# A minibinder against CheW

How does a small protein grip a surface where greasy side chains lie next to charged ones? That was the problem posed by the chemotaxis protein CheW from a Rhodanobacteraceae bacterium. Its site combined strands bearing Ile, Leu and Val with scattered Arg, Asp and Glu, whose charges are costly to bury without a partner.

The target sequence: MSAVEALPREIRGVMLPVTGGRVLVPNTTMAEVITYARPAPVEGAPAWLLGRLGWRGWGLPVLAFSVLSGVTAAESTENARVAILKALGGHARLPYLGVLTQGFPRLTLIAEDTLLADDAAEGDTPVGVRERVRVHADPAWIPDLAAVERMVLDALPAVA

The starting binder, 63 residues long: GIKVEIKDGKDQSFSSDKRQVFVKVEGDKVTFKIIDKDDPGKILILTVPKKIAEAVLEFILLQ

A model of the two together, with the target as the first chain:
């Protein structure tokens, strides 16, 4: 058995395709990608909170990021996926959240010179976006995950 | 959530469970020296524009 040379470690992200853009999340926040199924509506919820979807015993809140951010009024659910992310805030009521995606999320490797500011971006930074970047020349948004989680918590009933 | 601030003119380091990150600000660029705690002999160097550096560092620390 020959020794296997250790490979360089890379920073790994996942590109979530959404209407009007791409959302770049850390690979470690990804739990699962599932086929979209219509979530149960949440009474009084904003348009970007599509509802709750049963997943592994959780009532998973599913959001349309492009609607939350104000980029569009609605996202298509035709051929959509749900990218299930681990929530970062440690809230017992929100261990996971789902992001509607327009197709299958893609692994993205970040190395020297591949991650740049998006100097061509126009207008104010959208709601829920921490920074606008380019990865391998493709525009992407790094989300403000803490702000998004807080928005979801505020939109959900206080007691389940 | 991880909230970081990168200060001009200081050598700084940040840590998560998995990573140690040393930060050097040079002009309009920030260089990260990223060390995996499970394999500290392997070092990743990443240089980014200063204006995105805090978002990128937060991203790295979630790895």

Every structure and every effect of a sequence change described here was computed, not measured. A script chose the swaps, and each mutant was built on, and compared with, the current lead.

## The helix and its neighbors

We began with Lys51→Leu/Glu58→Met in the binder's helix. Lys51 had rested on the target's Ala117 and formed a salt bridge with Asp119, while Glu58 paired with the target's Arg130. These swaps left the predicted hold on CheW far looser. No reliable bound structure emerged, plausibly because both ion pairs were gone.

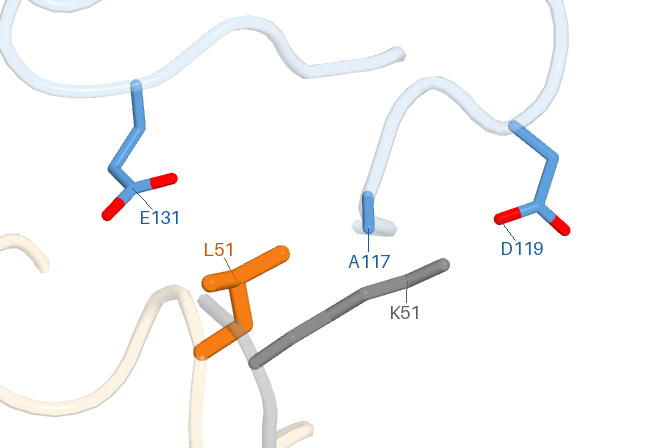
Lys51→Leu near the target's Ala117, Asp119 and Glu131, with the old side chain gray, the new one orange and target residues blue. Each close-up shows one of several predicted models, with close polar atoms joined by dashes; only those that persist from model to model count as bonds in the text.

Next came Ala55→Leu/Glu58→Asp. Ala55 had nestled against the target's Arg130 and Glu131, beside the Glu58 bridge. The modelled interaction suffered badly, and the binder's placement became uncertain. Leucine may have crowded a tight spot, or aspartate may have been too short to reach Arg130.

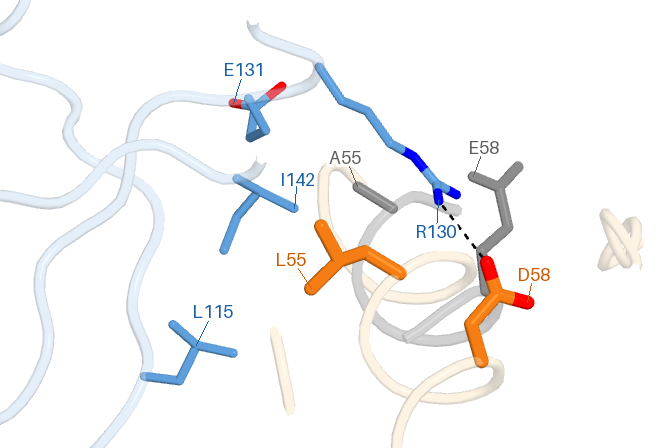
Ala55→Leu/Glu58→Asp with the target's Leu115, Arg130, Glu131 and Ile142.

In Ile34→Leu/Pro49→Leu/Ile52→Leu, strand residue Ile34 had leaned on the target's Ile11, Pro49 had grazed its 115–117 stretch, and Ile52 had sat among its Leu116, Ala117, Glu131 and Val133. This mutant was predicted to bind more loosely. Leu34 and Leu49 only brushed the target, and Leu52 kept just Leu116 and Glu131, suggesting that shape mattered as well as greasiness.

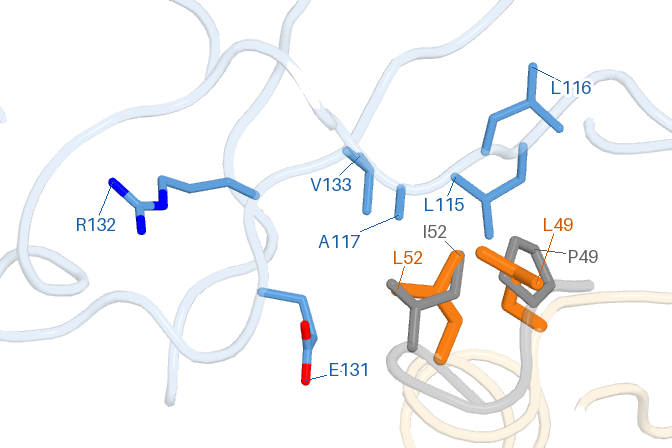
Ile52→Leu and Pro49→Leu beside the target's Leu115, Leu116, Ala117, Glu131 and Val133.

Asp36→Ile/Asp39→Ser/Phe59→Tyr changed two residues without stable contacts and a helix ring lying across the target's Ile11, Gly13, Leu24, Val25, Pro26 and Ile110. Modelling suggested poorer binding. Tyr59 hydrogen-bonded to the Val25 backbone but left Ile11 and Gly13, so the hydroxyl may have cost more in nonpolar packing than it returned.

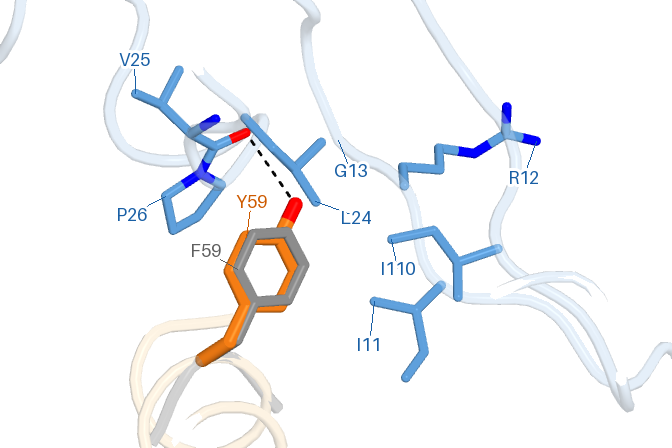
Phe59→Tyr among the target's Ile11, Gly13, Leu24, Val25, Pro26 and Ile110.

Then came Lys3→Arg/Leu62→Ala. Lys3, in a loop, had no lasting partner; Leu62, late in the helix, touched the target's Pro26 and Leu88 and made a backbone hydrogen bond to Thr28. The predicted association was favored over the starting design, and this mutant became the current lead. Arg3 bridged to the target's Asp144 and lay against Arg130 despite their like charge, while Ala62 kept Pro26 and the hydrogen bond. The new ion pair was a plausible cause, though the swaps were not separated.

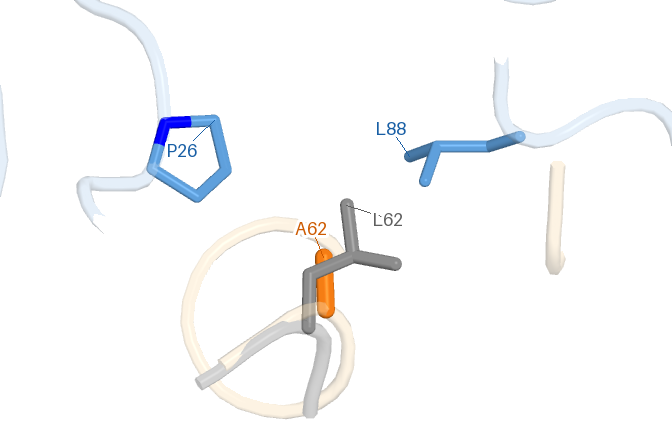
Leu62→Ala beside the target's Pro26 and Leu88.

Arg3→Ala/Arg19→Phe/Glu58→Gln altered the partners of the target's Asp144 and Arg130, plus a strand residue that skimmed its Ile11. The mutant was expected to fall far short of the current lead. Ala3 lost contact, Gln58 offered Arg130 only a hydrogen bond, and Phe19 settled on Ile11. Added packing apparently could not replace the salt bridges.

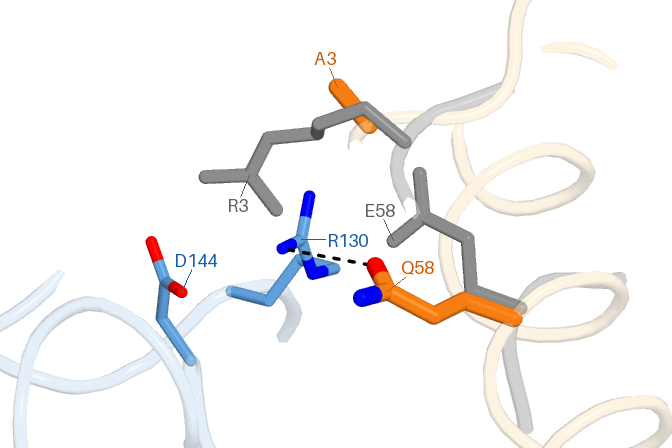
Arg3→Ala and Glu58→Gln near the target's Arg130 and Asp144.

## The rim and the hydrophobic center

Gly1→Ser/Arg19→Leu/Lys42→Trp involved light contacts: Gly1 with the target's Leu88 and Gly89, Arg19 with Ile11, and loop residue Lys42 with Arg9. The predicted hold stayed about as it was, and the swaps were not kept. Trp42 lay against Arg9, Leu19 lost contact and Ser1 changed little, suggesting a tolerant rim.

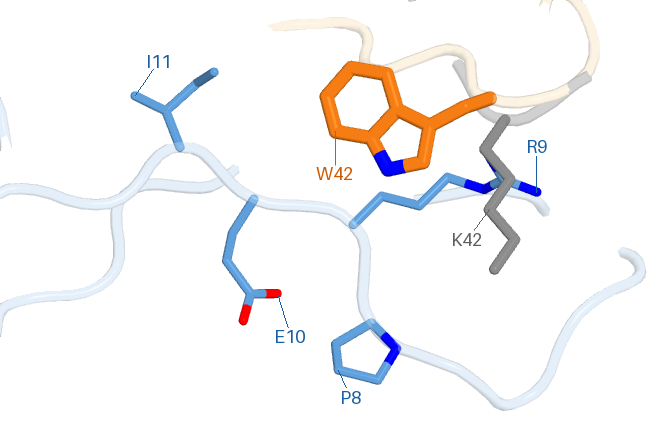
Lys42→Trp alongside the target's Pro8, Arg9, Glu10 and Ile11.

Arg19→Val/Lys51→Gln/Val56→Met changed that light contact with Ile11, the partner of the target's Asp119, and a helix valine resting on its Leu115. The computed interaction suffered. Met56 reached further, to the target's Ile11 and Ile110, but Val19 made no stable contact, Gln51 merely brushed Glu131, and the binder's Gln63 let go of Ile11 and Arg12. Either the missing ion pair or crowding by methionine could have been responsible.

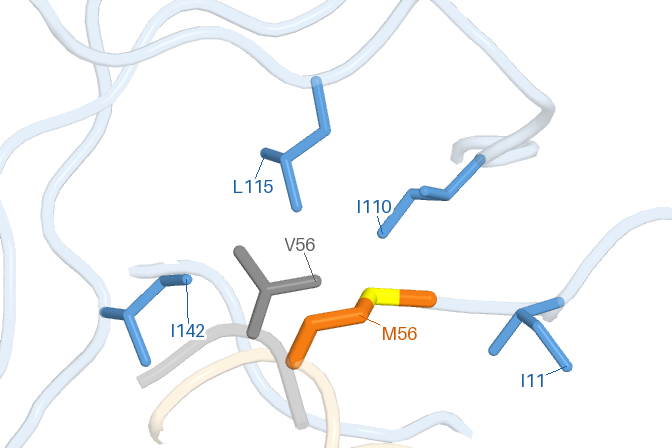
Val56→Met among the target's Ile11, Ile110, Leu115 and Ile142.

In Val48→Met/Glu58→Met/Ala62→Pro, Val48 had grazed the target's Leu115, Glu58 had held Arg130, and Ala62 had met Pro26 and Thr28. This mutant was predicted to bind much more loosely. The binder shifted: Met48 lost contact, Met58 lay on Pro26, and Pro62 touched Thr28 without the hydrogen bond. Besides the lost salt bridge, proline may have distorted the end of the helix.

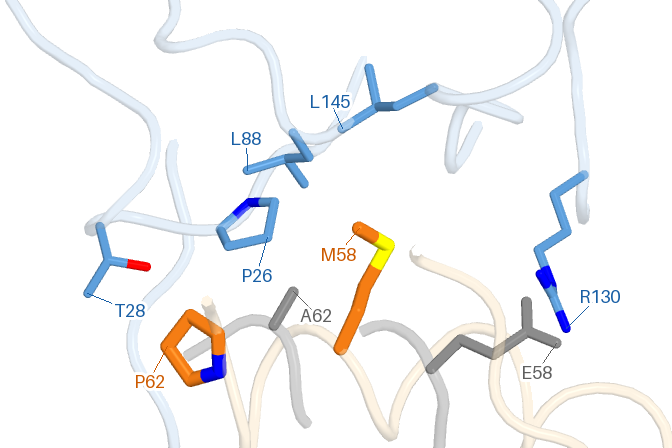
Glu58→Met and Ala62→Pro near the target's Pro26, Thr28, Leu88 and Arg130.

Lys29→Asp/Ile52→Asp combined a strand position lacking stable contacts with the isoleucine seated among the target's Leu116, Ala117, Glu131 and Val133. Calculation suggested far poorer binding, and gave no dependable arrangement of the complex. A carboxylate pressed against nonpolar groups, next to the negative Glu131, was the likely culprit.

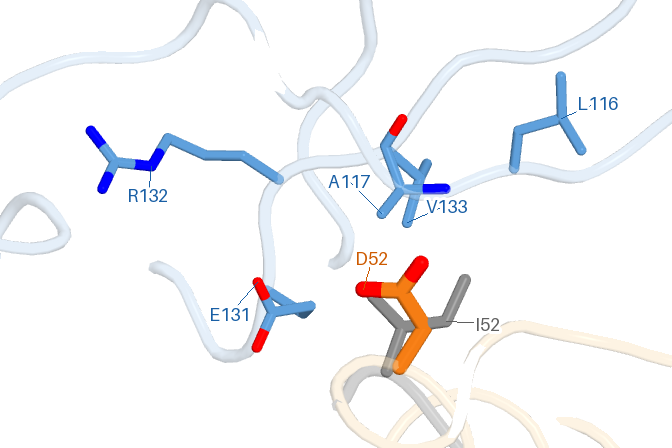
Ile52→Asp, overlaid on the earlier design's pose, with the target's Leu116, Ala117, Glu131 and Val133.

Leu44→Phe/Ile52→Phe/Ala62→Val enlarged that same residue 52, along with strand residue Leu44 on the target's Ile11 and Ala62 by its Pro26. The modelled association was disfavored relative to the current lead. Phe52 added Leu115 and Val62 reached Leu88, but Phe44 abandoned Ile11 for Leu7 and Arg9. The binder's Ala55 also lost Glu131, hinting that bulk had disturbed the fit.

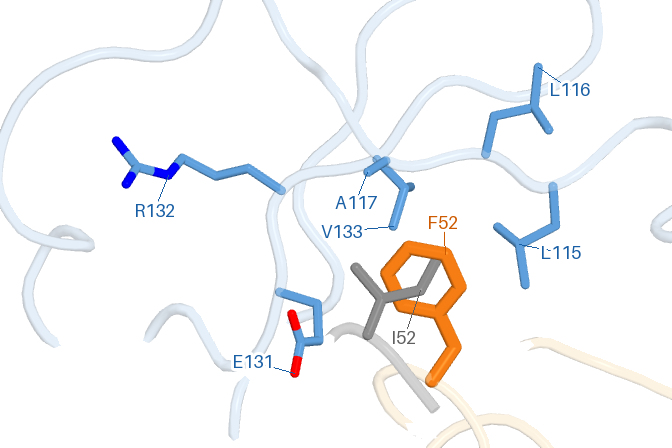
Ile52→Phe against the target's Leu115, Leu116, Ala117, Glu131 and Val133.

Gly1→Asn/Leu46→Ala/Glu58→Asp changed light contacts with the target's Leu88 and Gly89 at position 1, and Ala111 and Glu112 at 46, together with the Arg130 bridge. The mutant was expected to fall well short of the current lead, and could not be placed reliably. As both Asp58 mutants had fared badly, side-chain reach seemed important, although trimming Leu46 may have contributed.

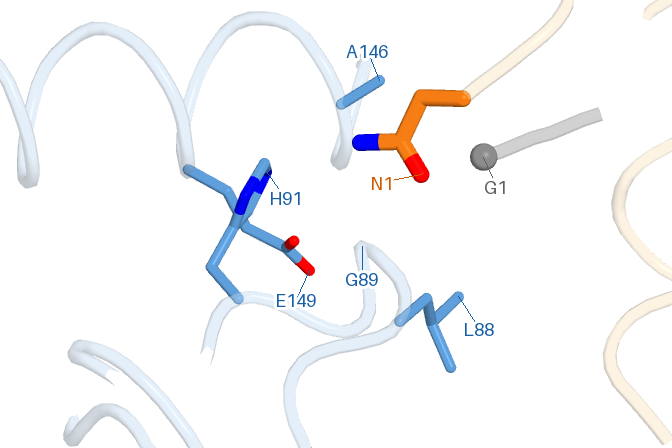
Gly1→Asn near the target's Leu88, Gly89, His91, Ala146 and Glu149.

## The edge strand and the end of the helix

Next was Lys42→Glu/Leu44→Ile/Gln63→Phe. Lys42 had skimmed the target's Arg9, Leu44 had rested on Ile11, and terminal Gln63 had touched Ile11 and Pro26 while hydrogen-bonding to the Arg12 backbone. These swaps left the predicted hold tighter, and all were carried into the new lead. Glu42 formed a salt bridge with Arg9, Ile44 spanned Arg9, Glu10 and Ile11, and Phe63 covered Ile11, Arg12 and Pro26. Better charge matching and broader packing probably outweighed the lost hydrogen bond, but no single swap could be credited.

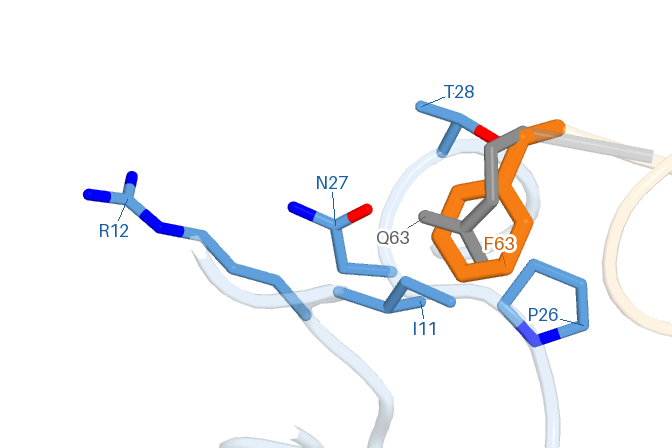
Gln63→Phe beside the target's Ile11, Arg12, Pro26 and Thr28.

In Ala55→Asp/Ala62→Ile/Phe63→Val, Ala55 had been tucked against the target's Arg130 and Glu131, Ala62 had grazed Pro26, Thr28 and Leu88, and Phe63 had covered Ile11, Arg12 and Pro26. The predicted interaction suffered severely, with no trustworthy complex. Aspartate may have been repelled by Glu131, and valine offered much less surface than the ring.

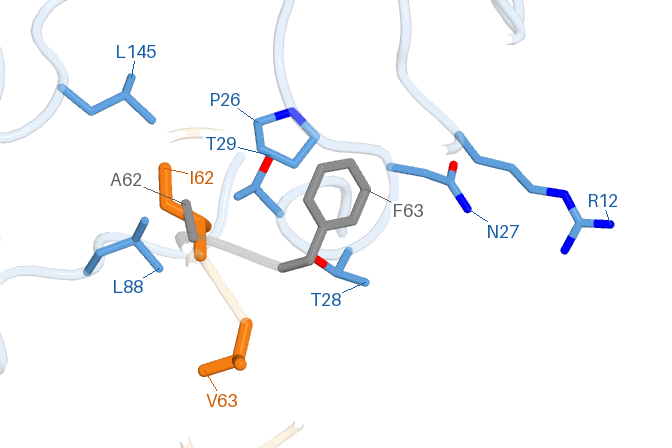
Phe63→Val and Ala62→Ile near the target's Arg12, Pro26, Thr28 and Leu88.

Ile52→Leu/Glu54→Val/Ala55→Ser altered the isoleucine on the target's 115–117 stretch, Glu131 and Val133, a glutamate then only brushing Arg130, and the alanine against Arg130 and Glu131. This mutant was predicted to bind far more loosely, in no well-defined position. There were no contacts to explain why, although it fitted the earlier hints that 52 and 55 needed a close fit.

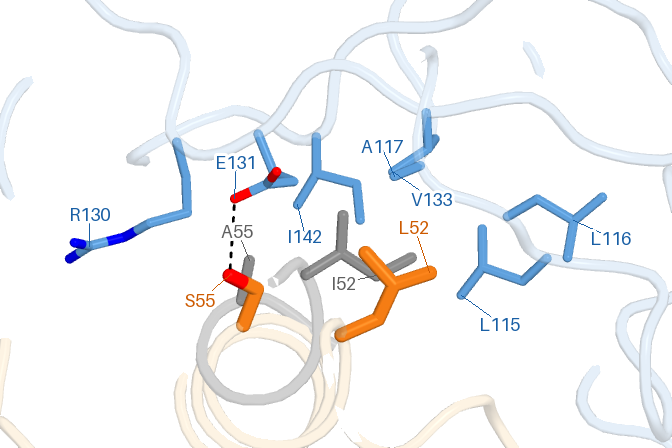
Ile52→Leu and Ala55→Ser with the target's Leu116, Ala117, Arg130, Glu131 and Val133.

Ile43→Lys/Glu58→Leu changed a loop residue grazing the target's Arg9 and the partner of its Arg130. Modelling suggested much poorer binding. Lys43 only skimmed Pro8 and Arg9, Leu58 lay on Arg130 without balancing its charge, and the binder's Arg3 lost its bridge to Asp144. Glu58 may therefore have helped the two arginines sit close together.

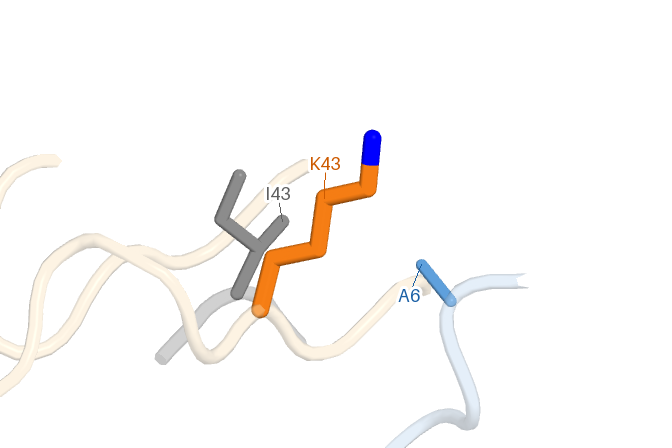
Ile43→Lys near the target's Ala6.

Ile45→Asn/Leu46→Trp/Thr47→His rewrote part of the binder's edge strand. Leu46 had rested on the target's Ile110 and Ala111, while Ile45 brushed Glu112 and Thr47 brushed Asp113 and Leu115. The computed association was disfavored relative to the current lead. Asn45 changed little, Trp46 added Ile11 and Glu112, and His47 hydrogen-bonded to Glu112. However, the binder's Ile44 left Ile11 and its Lys51 lost Ala117 and Asp119, so local gains seemed to come at the expense of established contacts.

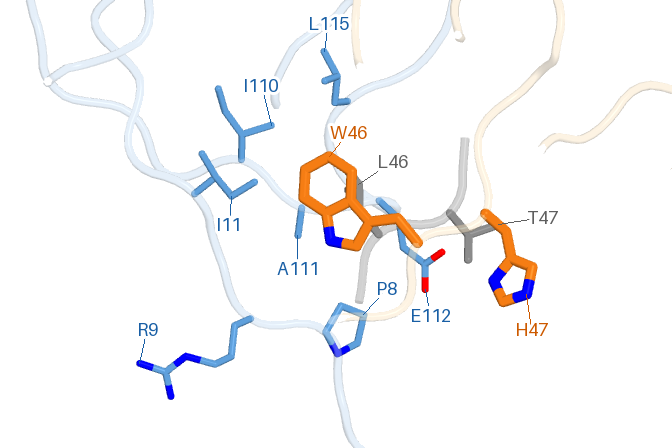
Leu46→Trp and Thr47→His beside the target's Ile11, Ile110, Ala111, Glu112 and Leu115.

## The periphery

Arg19→Met/Asp39→His changed a strand residue and a loop residue, neither then in stable contact with CheW. The mutant was expected to surpass the current lead, and took its place. Neither new side chain engaged the target, so the contacts did not explain the gain.

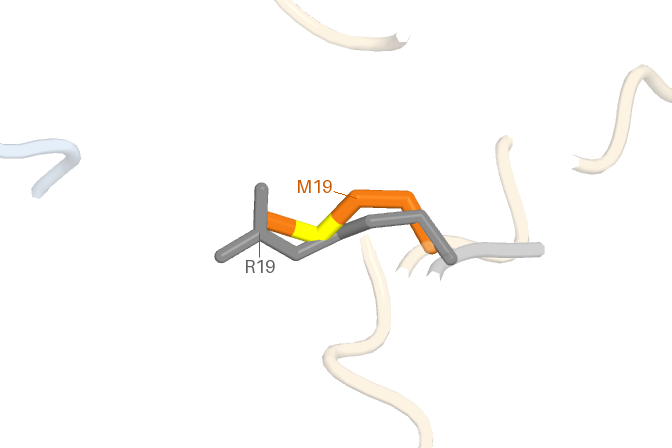
Arg19→Met, with no target residue close enough to be drawn.

In Gly1→Ser/Asp11→Glu, Gly1 had grazed the target's Ala146, and the binder's Asp11 lay in a loop without a stable partner. The predicted hold stayed about the same, and the swaps were not kept. Ser1 sat more fully against Ala146 and Glu11 still found no partner, consistent with both positions mattering little.

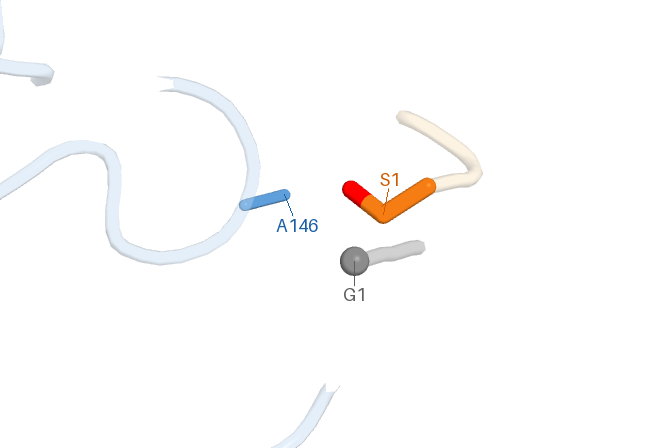
Gly1→Ser beside the target's Ala146.

## What CheW asked of a binder

The best design carried Lys3→Arg/Arg19→Met/Asp39→His/Lys42→Glu/Leu44→Ile/Leu62→Ala/Gln63→Phe. It was predicted to bind far better than the start, with a confidently modelled interface.

Its sequence: GIRVEIKDGKDQSFSSDKMQVFVKVEGDKVTFKIIDKDHPGEIIILTVPKKIAEAVLEFILAF

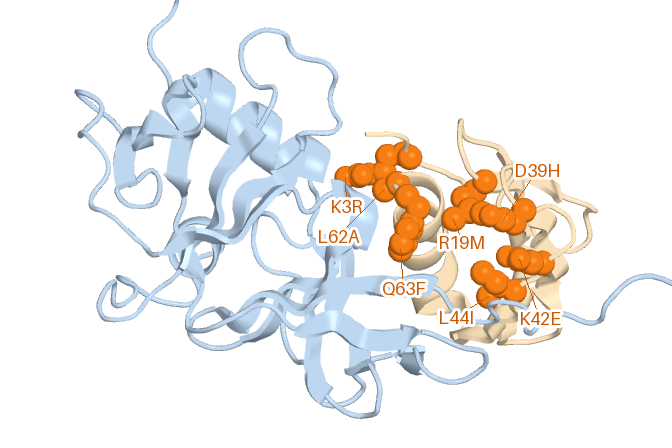
The final complex, with the target pale blue, the binder pale orange and side chains that differ from the start shown as orange spheres.

Because swaps always came in groups, the lessons for individual positions remained inferences. The predictions favored a closely fitted nonpolar center. On the binder, that meant Phe59 over the target's Leu24, Val25, Pro26 and Ile110; Ile52 on Leu116, Ala117 and Glu131; Val56 on Leu115; and a small Ala55 against Arg130 and Glu131. The binder's Ile34, Ile44, Ile60 and Phe63 gathered around the target's Ile11, while Leu46 covered Ile110 and Ala111. Alanine sufficed at 62.

Around that center, the predictions favored matched charges: the binder's Glu58 with the target's Arg130, Lys51 with Asp119, and Arg3 with Asp144. Every mutant that replaced Glu58 fared far worse, even with aspartate or glutamine. The bridge from Glu42 to the target's Arg9 was less certain, since in the final model Glu42 lay against Leu7 instead.

The predictions argued against breaking the salt bridges at 3, 51 and 58, putting charge at 52 or 55, adding a hydroxyl at 59, or forcing larger side chains into positions that already fitted. New contacts tended to disappoint when they displaced the ones already holding the binder in place.